A nanobody against a DUF721 protein

The starting design is a nanobody of 118 residues with no well-defined way of sitting on its target, a DUF721 domain-containing protein from Thermotogaceae, possibly represented here by a single domain. All structures and binding effects below are model predictions, and experiments might show something different.

Target sequence: MKKINEIFDMLSFKDPLFKELKLRSFFQYELSSFLGEALARHCKFLQFKEGVLYLECDDPIWLTEANFMKRKIKDKINELFHQQMVKDIVLRRCKL

Starting nanobody: QVKLEESGGGLVQAGGSLRLSCAASGSISNLLDMGWFRQAPGKEREFVADILLDYGKPYYADSVKGRFTIYRDNYKNTVYLQMNSLKPEDTAVYYCNAELKDEAPDYWGQGTQVTVSS

Predicted complex (target, then binder):
């Protein structure tokens, strides 16, 4: 099975639409490893659109922690892809 | 600060429809989402629906899915709640709510009464 990074690199080189699909797949399946165990339990992928990553946190304490960490998280993701793919991370509270 | 102006409440028979609107004004450059909560007498306030303003992505409580639709205007400072197939249990004061990207607490409207008669 090919590593997901190899597939992502090939697709993003050829088509901007595949860049967004590649990032959405990453957020769906791999983002939790970048958040760390504690944040990943309390903050989930919500949506990615136009360079903005939306996360939803279930508790105000974890929203605050994620806000503190969001620059580091953004930089780490962009370093992985060698591009400024994520422009901003926006956090919202779980309302459901 | 942010001011929220609600309209569109009223009395309607079961099975009927109403449309609520809420317009935000003031310091609105960092609005994240707008939506609606409701509170019936003697009950806790509950979430109804909201929408991420920049993307237009709506979210609904299970009790209203398929009956209520939230949408925004082109300027992303007004939201509408179309309420169809209304039931007596939808009777409540409906409060507009807005959340800013970097701030708590939220902003709230004054509320508008929705009454659904059987």
């Amino acid at each position: 099975m090919k590593k997901i990074n190899e597939i992502f690199d090939m697709l993003s080189f050829k088509d901007p639409l595949f860049k967004e699909l590649k990032l959405r797949s990453f957020f769906q399946y791999e983002l939790s490893s970048f958040l760390g165990e504690a944040l990943a339990r309390h903050c989930k992928f919500l949506q990615f659109k136009e360079g903005v990553l939306y996360l939803e946190c279930d508790d105000p304490i974890w929203l605050t922690e994620a806000n503190f960490m969001k620059r580091k998280i953004k930089d780490k993701i962009n370093e992985l892809f060698h591009q400024q793919m994520v422009k901003d991370i926006v956090l919202r509270r779980c309302k459901l | 600060q942010v001011k929220l102006e609600e309209s569109g409440g009223g009395l309607v028979q079961a099975g009927g429809s109403l449309r609520l609107s809420c317009a935000a004004s003031g310091s609105i450059s960092n609005l994240l989402d707008m939506g609606w909560f409701r509170q019936a007498p003697g009950k806790e306030r509950e979430f109804v629906a909201d929408i991420l303003l920049d993307y237009g992505k709506p979210y609904y409580a299970d009790s209203v899915k398929g009956r209520f639709t939230i949408y925004r205007d082109n300027y992303k400072n007004t939201v509408y709640l179309q309420m169809n197939s209304l039931k007596p249990e939808d009777t409540a004061v409906y409060y507009c709510n807005a959340e800013l990207k970097d701030e708590a607490p939220d902003y709230w409207g004054q509320g508008t009464q929705v009454t659904v008669s059987s």

Residues are numbered consecutively along each chain, not by an antibody scheme. Each candidate is built from the best design so far, called the template, and compared with it. All substitutions are in the nanobody.

The first candidate carries Y59→I, trading an aromatic ring in CDR2 for a branched aliphatic group. The tyrosine has no known partner, since the template has no settled pose. Predicted binding is reduced. The candidate is equally unsettled, so no contact explains the loss.

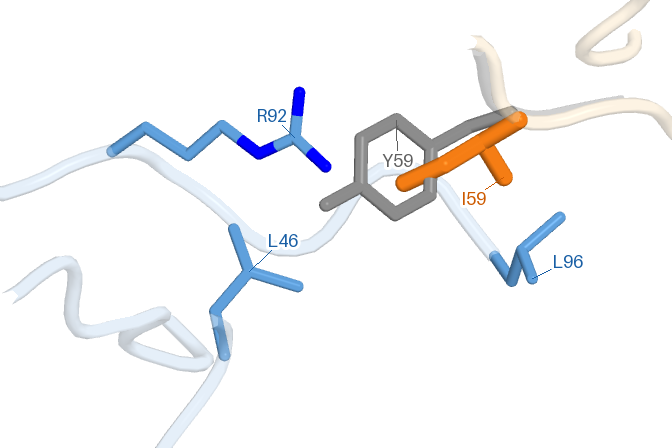
Y59→I with target L46, R92 and L96; in the close-ups the old side chain is gray, the new one orange and target residues blue. These views use one predicted model apiece and draw its polar contacts as dashes; the discussion ignores those that don't recur across predictions.

L32→N + D54→E makes a CDR1 leucine polar and lengthens a CDR2 acid, neither of which has a reliable contact. The model finds this candidate less likely to bind. No clear pose emerges, and the effects of the two substitutions cannot be separated.

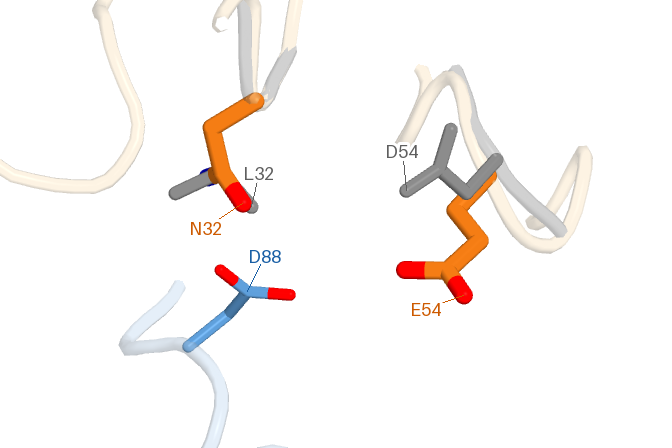
L32→N + D54→E with target D88, the earlier nanobody superimposed on the new pose.

D50→N removes a negative charge from CDR2 while keeping nearly the same shape. The aspartate has no assignable partner in this template. The substitution is expected to hurt, and the position of the nanobody remains uncertain.

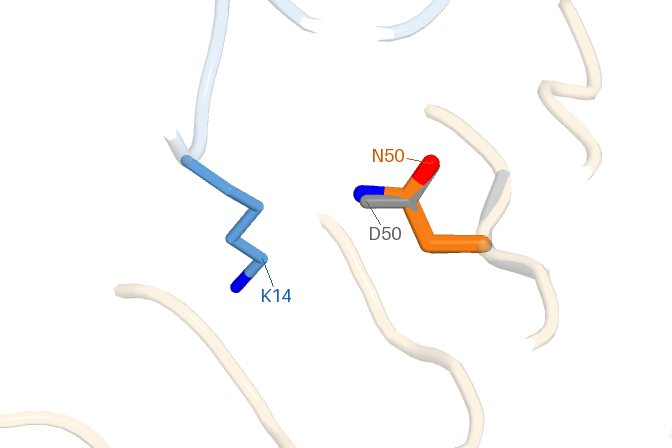
D50→N with target K14, the earlier nanobody superimposed on the new pose.

D50→T gives the same aspartate's place to a short, branched alcohol. Predicted binding is again reduced, and the starting design stays as the template. Both replacements are neutral, which suggests that the charge matters, although no dependable pose shows how.

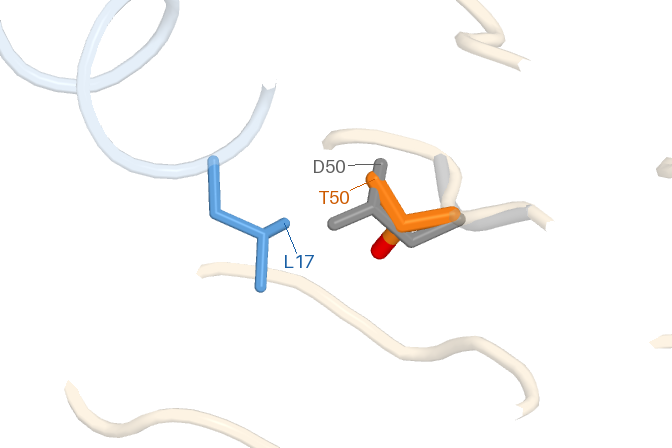
D50→T with target L17, the earlier nanobody superimposed on the new pose.

A104→V adds two methyl groups to a CDR3 alanine that has no defined contact. By the model, this candidate is more likely to bind, and it becomes the template. The nanobody now takes a definite position. V104 rests against P60 in a target helix, and its backbone forms a hydrogen bond with R93 on a target strand. The larger nonpolar group probably anchors CDR3 against the proline ring, allowing the nanobody's acids to settle beside the target's basic residues.

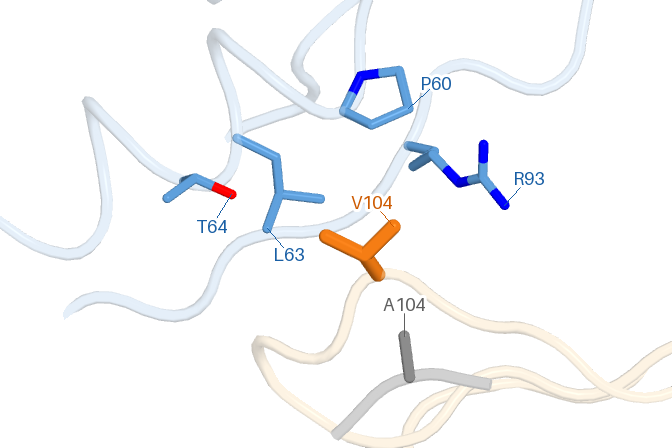
A104→V with target P60, L63, T64 and R93.

D54→N neutralizes a CDR2 aspartate that only grazes the target's Y54. Predicted binding is greatly reduced, and the pose is no longer reliable. So faint a contact does not explain the result; the aspartate may help shape its loop or attract the positively charged surface from a distance.

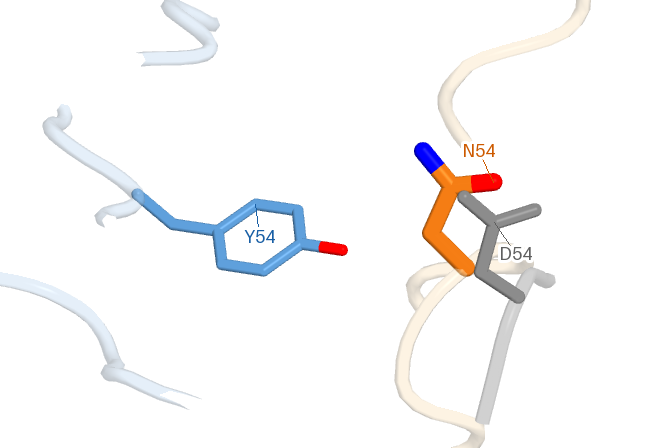
Nanobody D54→N with target Y54, the candidate superimposed on the template's pose.

L32→S puts a small polar side chain in place of the CDR1 leucine, which lies against target V90 and R92. The model makes this candidate much less likely to bind, with no clear placement. Lost nonpolar contact could contribute, but so could an effect of serine on the loop's shape, and the result does not establish that leucine is required.

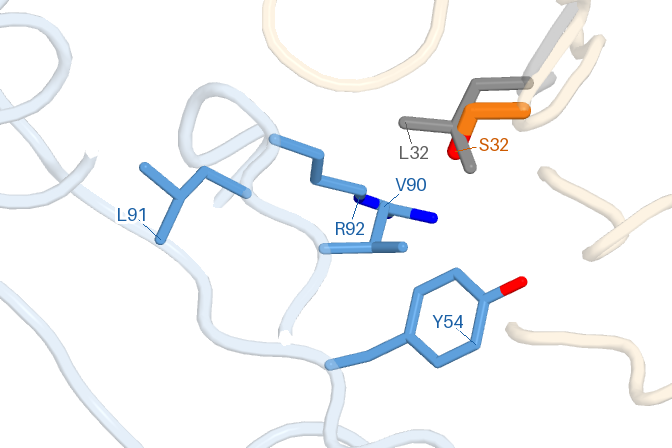
L32→S with target Y54, V90, L91 and R92.

L32→F + Y59→R enlarges that same leucine and puts a positive charge where the tyrosine meets target L46. The pair is expected to hurt badly, and the nanobody loses its defined position. Phenylalanine may crowd the strand, or arginine may be unwelcome near a leucine and several basic residues. Either substitution could be responsible.

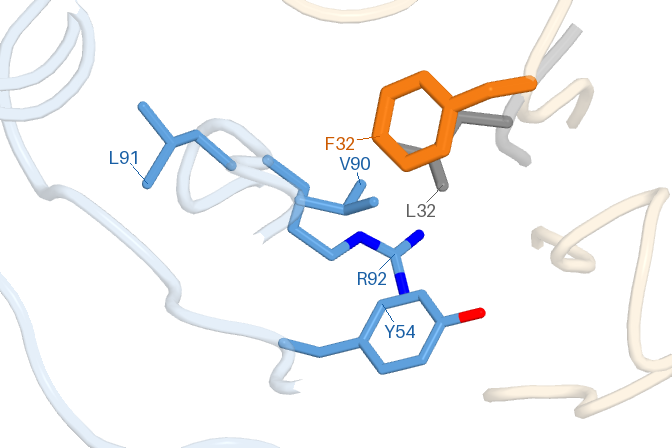
L32→F with target Y54, V90, L91 and R92.

D50→M replaces an aspartate that, in this template, forms salt bridges with both R92 and K95 of the target. Predicted binding is sharply reduced, and no dependable pose remains. Methionine can neither balance those charges nor accept strong hydrogen bonds, so it probably leaves both groups poorly satisfied.

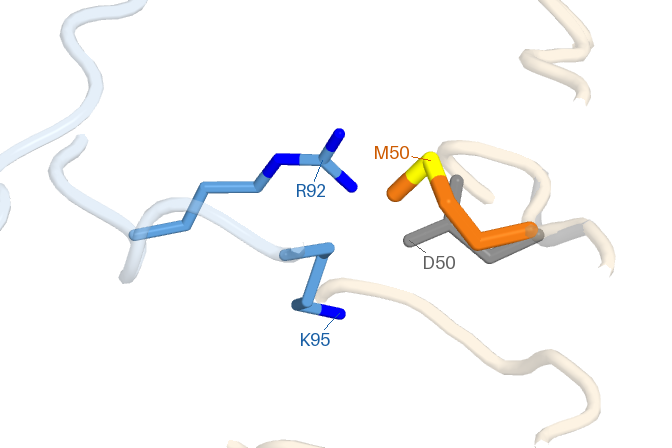
D50→M with target R92 and K95, the candidate superimposed on the template's pose.

V104→P alters the CDR3 residue that touches target P60 and hydrogen-bonds to R93 through its backbone. This candidate is far less likely to bind, by the model, and has no settled placement. Proline is nonpolar too, but its ring restricts the backbone and removes the amide hydrogen, which may prevent the loop from fitting as it does with valine.

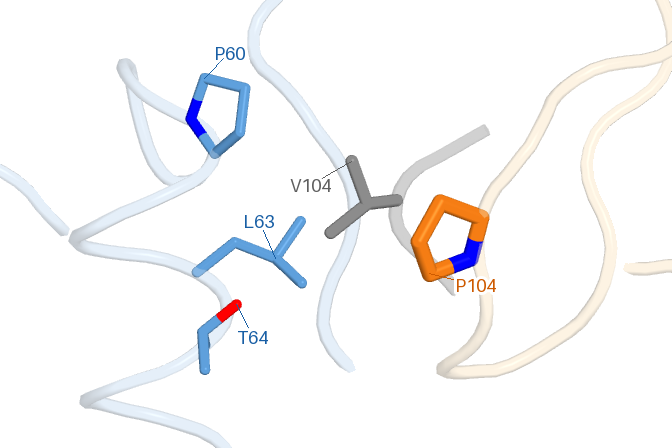
V104→P with target P60, L63 and T64.

D33→E + D54→L lengthens a CDR1 acid paired with target R92 and K95, and makes the aspartate that skims target Y54 hydrophobic. Predicted binding is heavily reduced, and the pose becomes uncertain. The extra methylene may misplace the charge at position 33. However, D54→N is costly by itself, so losing that aspartate could account for the result.

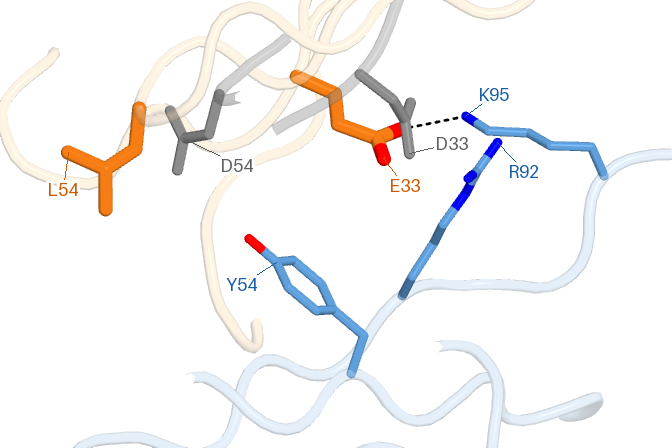
Nanobody D33→E + D54→L with target Y54, R92 and K95.

D50→E + V104→G extends the acid that bridges target R92 and K95 and removes the side chain resting on P60. The model expects the pair to hurt severely and finds no reliable pose. Glycine gives up the nonpolar contact and probably loosens CDR3, so this candidate cannot tell us whether glutamate alone would be tolerated at position 50.

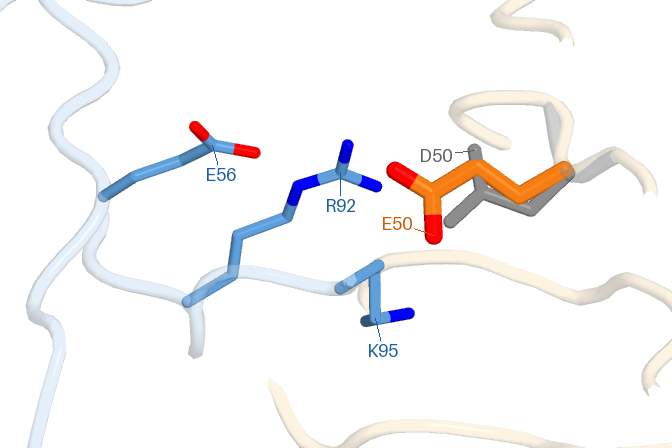
D50→E with target E56, R92 and K95, the candidate superimposed on the template's pose.

E99→W introduces a bulky ring into CDR3. The glutamate lies along target R92 and R93, hydrogen-bonds to the backbone of R93 and forms a salt bridge with K95. Predicted binding is greatly reduced, with no defined pose, and the A104→V design remains the template. Tryptophan can stack on arginine, but here it sacrifices the charge pairing and is probably too large for the space.

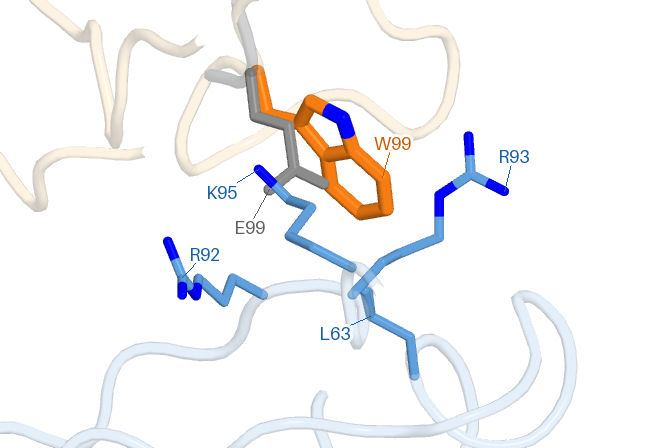
E99→W with target L63, R92, R93 and K95, the candidate superimposed on the template's pose.

Y55→I changes a CDR2 tyrosine that leans on K49 and Y54 in the target's strands. By the model, the candidate is much more likely to bind, and it becomes the template, keeping V104. Isoleucine touches the same two residues, so no new partner explains the gain. Its compact shape may fit better against the aromatic ring and the hydrocarbon stem of the lysine.

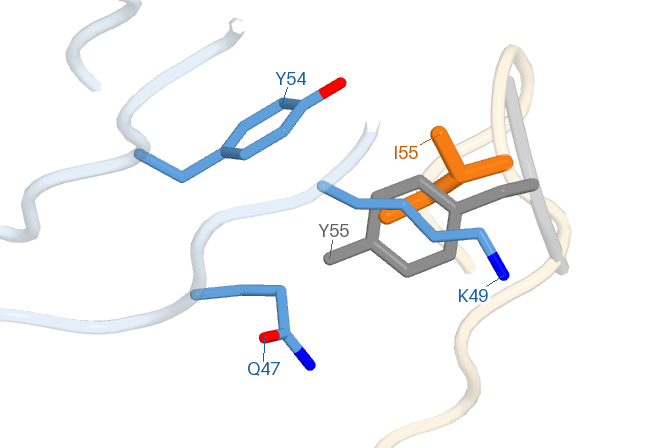
Y55→I with target Q47, K49 and Y54.

Y59→H offers a smaller, more polar ring where the CDR2 tyrosine covers target L46. This substitution is expected to hurt and is not kept. Histidine only brushes L46 and R92. Given the earlier loss with isoleucine, the position appears to favor the broad ring of tyrosine over hydrophobicity alone.

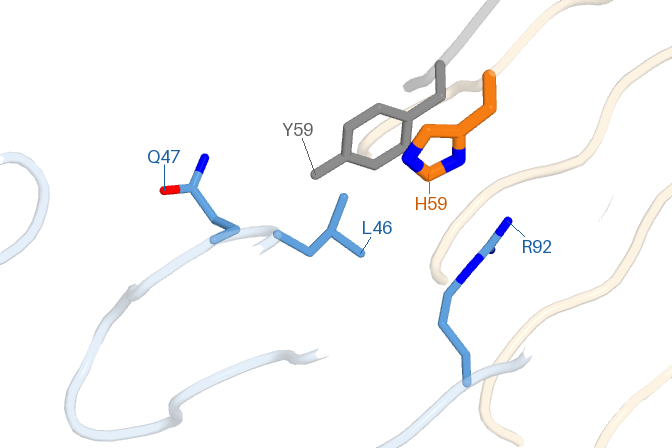
Y59→H with target L46, Q47 and R92.

D102→N takes the charge from a CDR3 aspartate that forms a salt bridge with K70 in a target helix. Predicted binding is essentially unchanged, and the template stays. The asparagine makes only light contact with target N67, K70, I89, V90 and L91. The bridge apparently adds little, perhaps because it gains about as much as it costs to draw the two charges out of water.

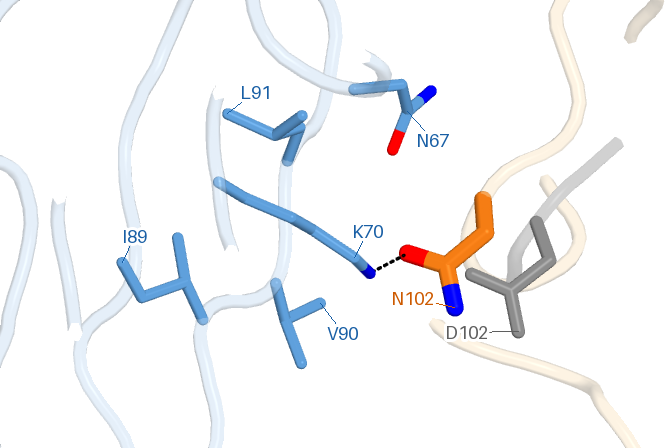
D102→N with target N67, K70, I89, V90 and L91.

L32→G + D106→E removes the CDR1 side chain lying on target V90 and R92 and lengthens a CDR3 acid that scarcely reaches R93. Predicted binding is improved, and both substitutions enter the template. G32 has no steady contact, while E106 lies along R93 and forms a salt bridge with it. Elsewhere, the nanobody's L52 gains contact with target L46, its N97 hydrogen-bonds to K95, and its K101 settles on V90, while its F37 loses contact with K95.

The longer reach of glutamate may be the benefit, or glycine may let the loops reseat in ways that serine does not. Neither substitution is tested alone, so neither can take the credit. The leucine is evidently dispensable in this setting.

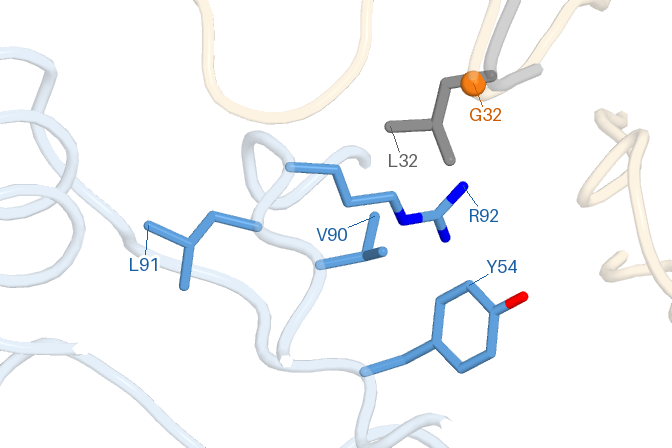
L32→G with target Y54, V90, L91 and R92.

D50→Q puts a longer, neutral amide in place of the aspartate paired with target R92 and K95. The model finds the candidate far less likely to bind, and the template is retained. Glutamine keeps a hydrogen bond to R92 and the nanobody's F37 regains contact with K95, but both of the aspartate's salt bridges are gone. A neutral hydrogen bond seems a poor replacement for a charge shared between two basic groups.

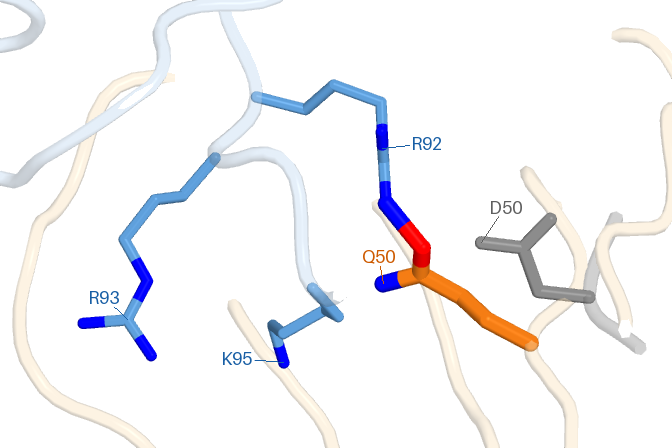
D50→Q with target R92, R93 and K95.

The best design overall carries L32→G + Y55→I + A104→V + D106→E. It has a well-defined modelled interface, and its predicted binding is greatly improved over the start.

Final nanobody: QVKLEESGGGLVQAGGSLRLSCAASGSISNLGDMGWFRQAPGKEREFVADILLDIGKPYYADSVKGRFTIYRDNYKNTVYLQMNSLKPEDTAVYYCNAELKDEVPEYWGQGTQVTVSS

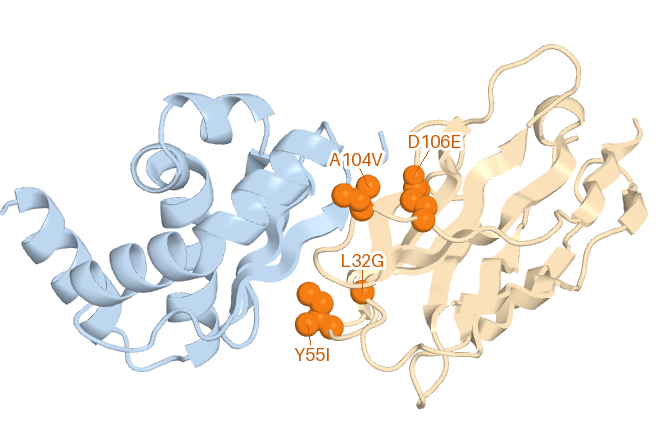
The whole final complex, with the target pale blue, the nanobody pale orange and the side chains that differ from the start as orange spheres.

The predictions favor a binder that surrounds the target's R92, R93 and K95 with acids. The nanobody's D50 pairs with R92 and K95, and every replacement tried there fares worse. Its E99 lies along both arginines and pairs with K95, which also meets D33 and N97, while its E106 reaches R93. The salt bridge from its D102 to target K70 appears optional.

Around this charged center, the predictions favor well-fitted nonpolar contacts: valine at 104 on target P60, isoleucine at 55 on K49 and Y54, and tyrosine at 59 on L46. The nanobody's L52 and framework F47 add contact with the target's strands and terminal loop, respectively, though neither is varied. The choices to avoid are a neutral residue at 50, tryptophan at 99, proline at 104 and replacement of the nanobody's D54, which matters more than its contacts suggest. Position 32 needs care, since serine is strongly disfavored while glycine is accepted alongside E106.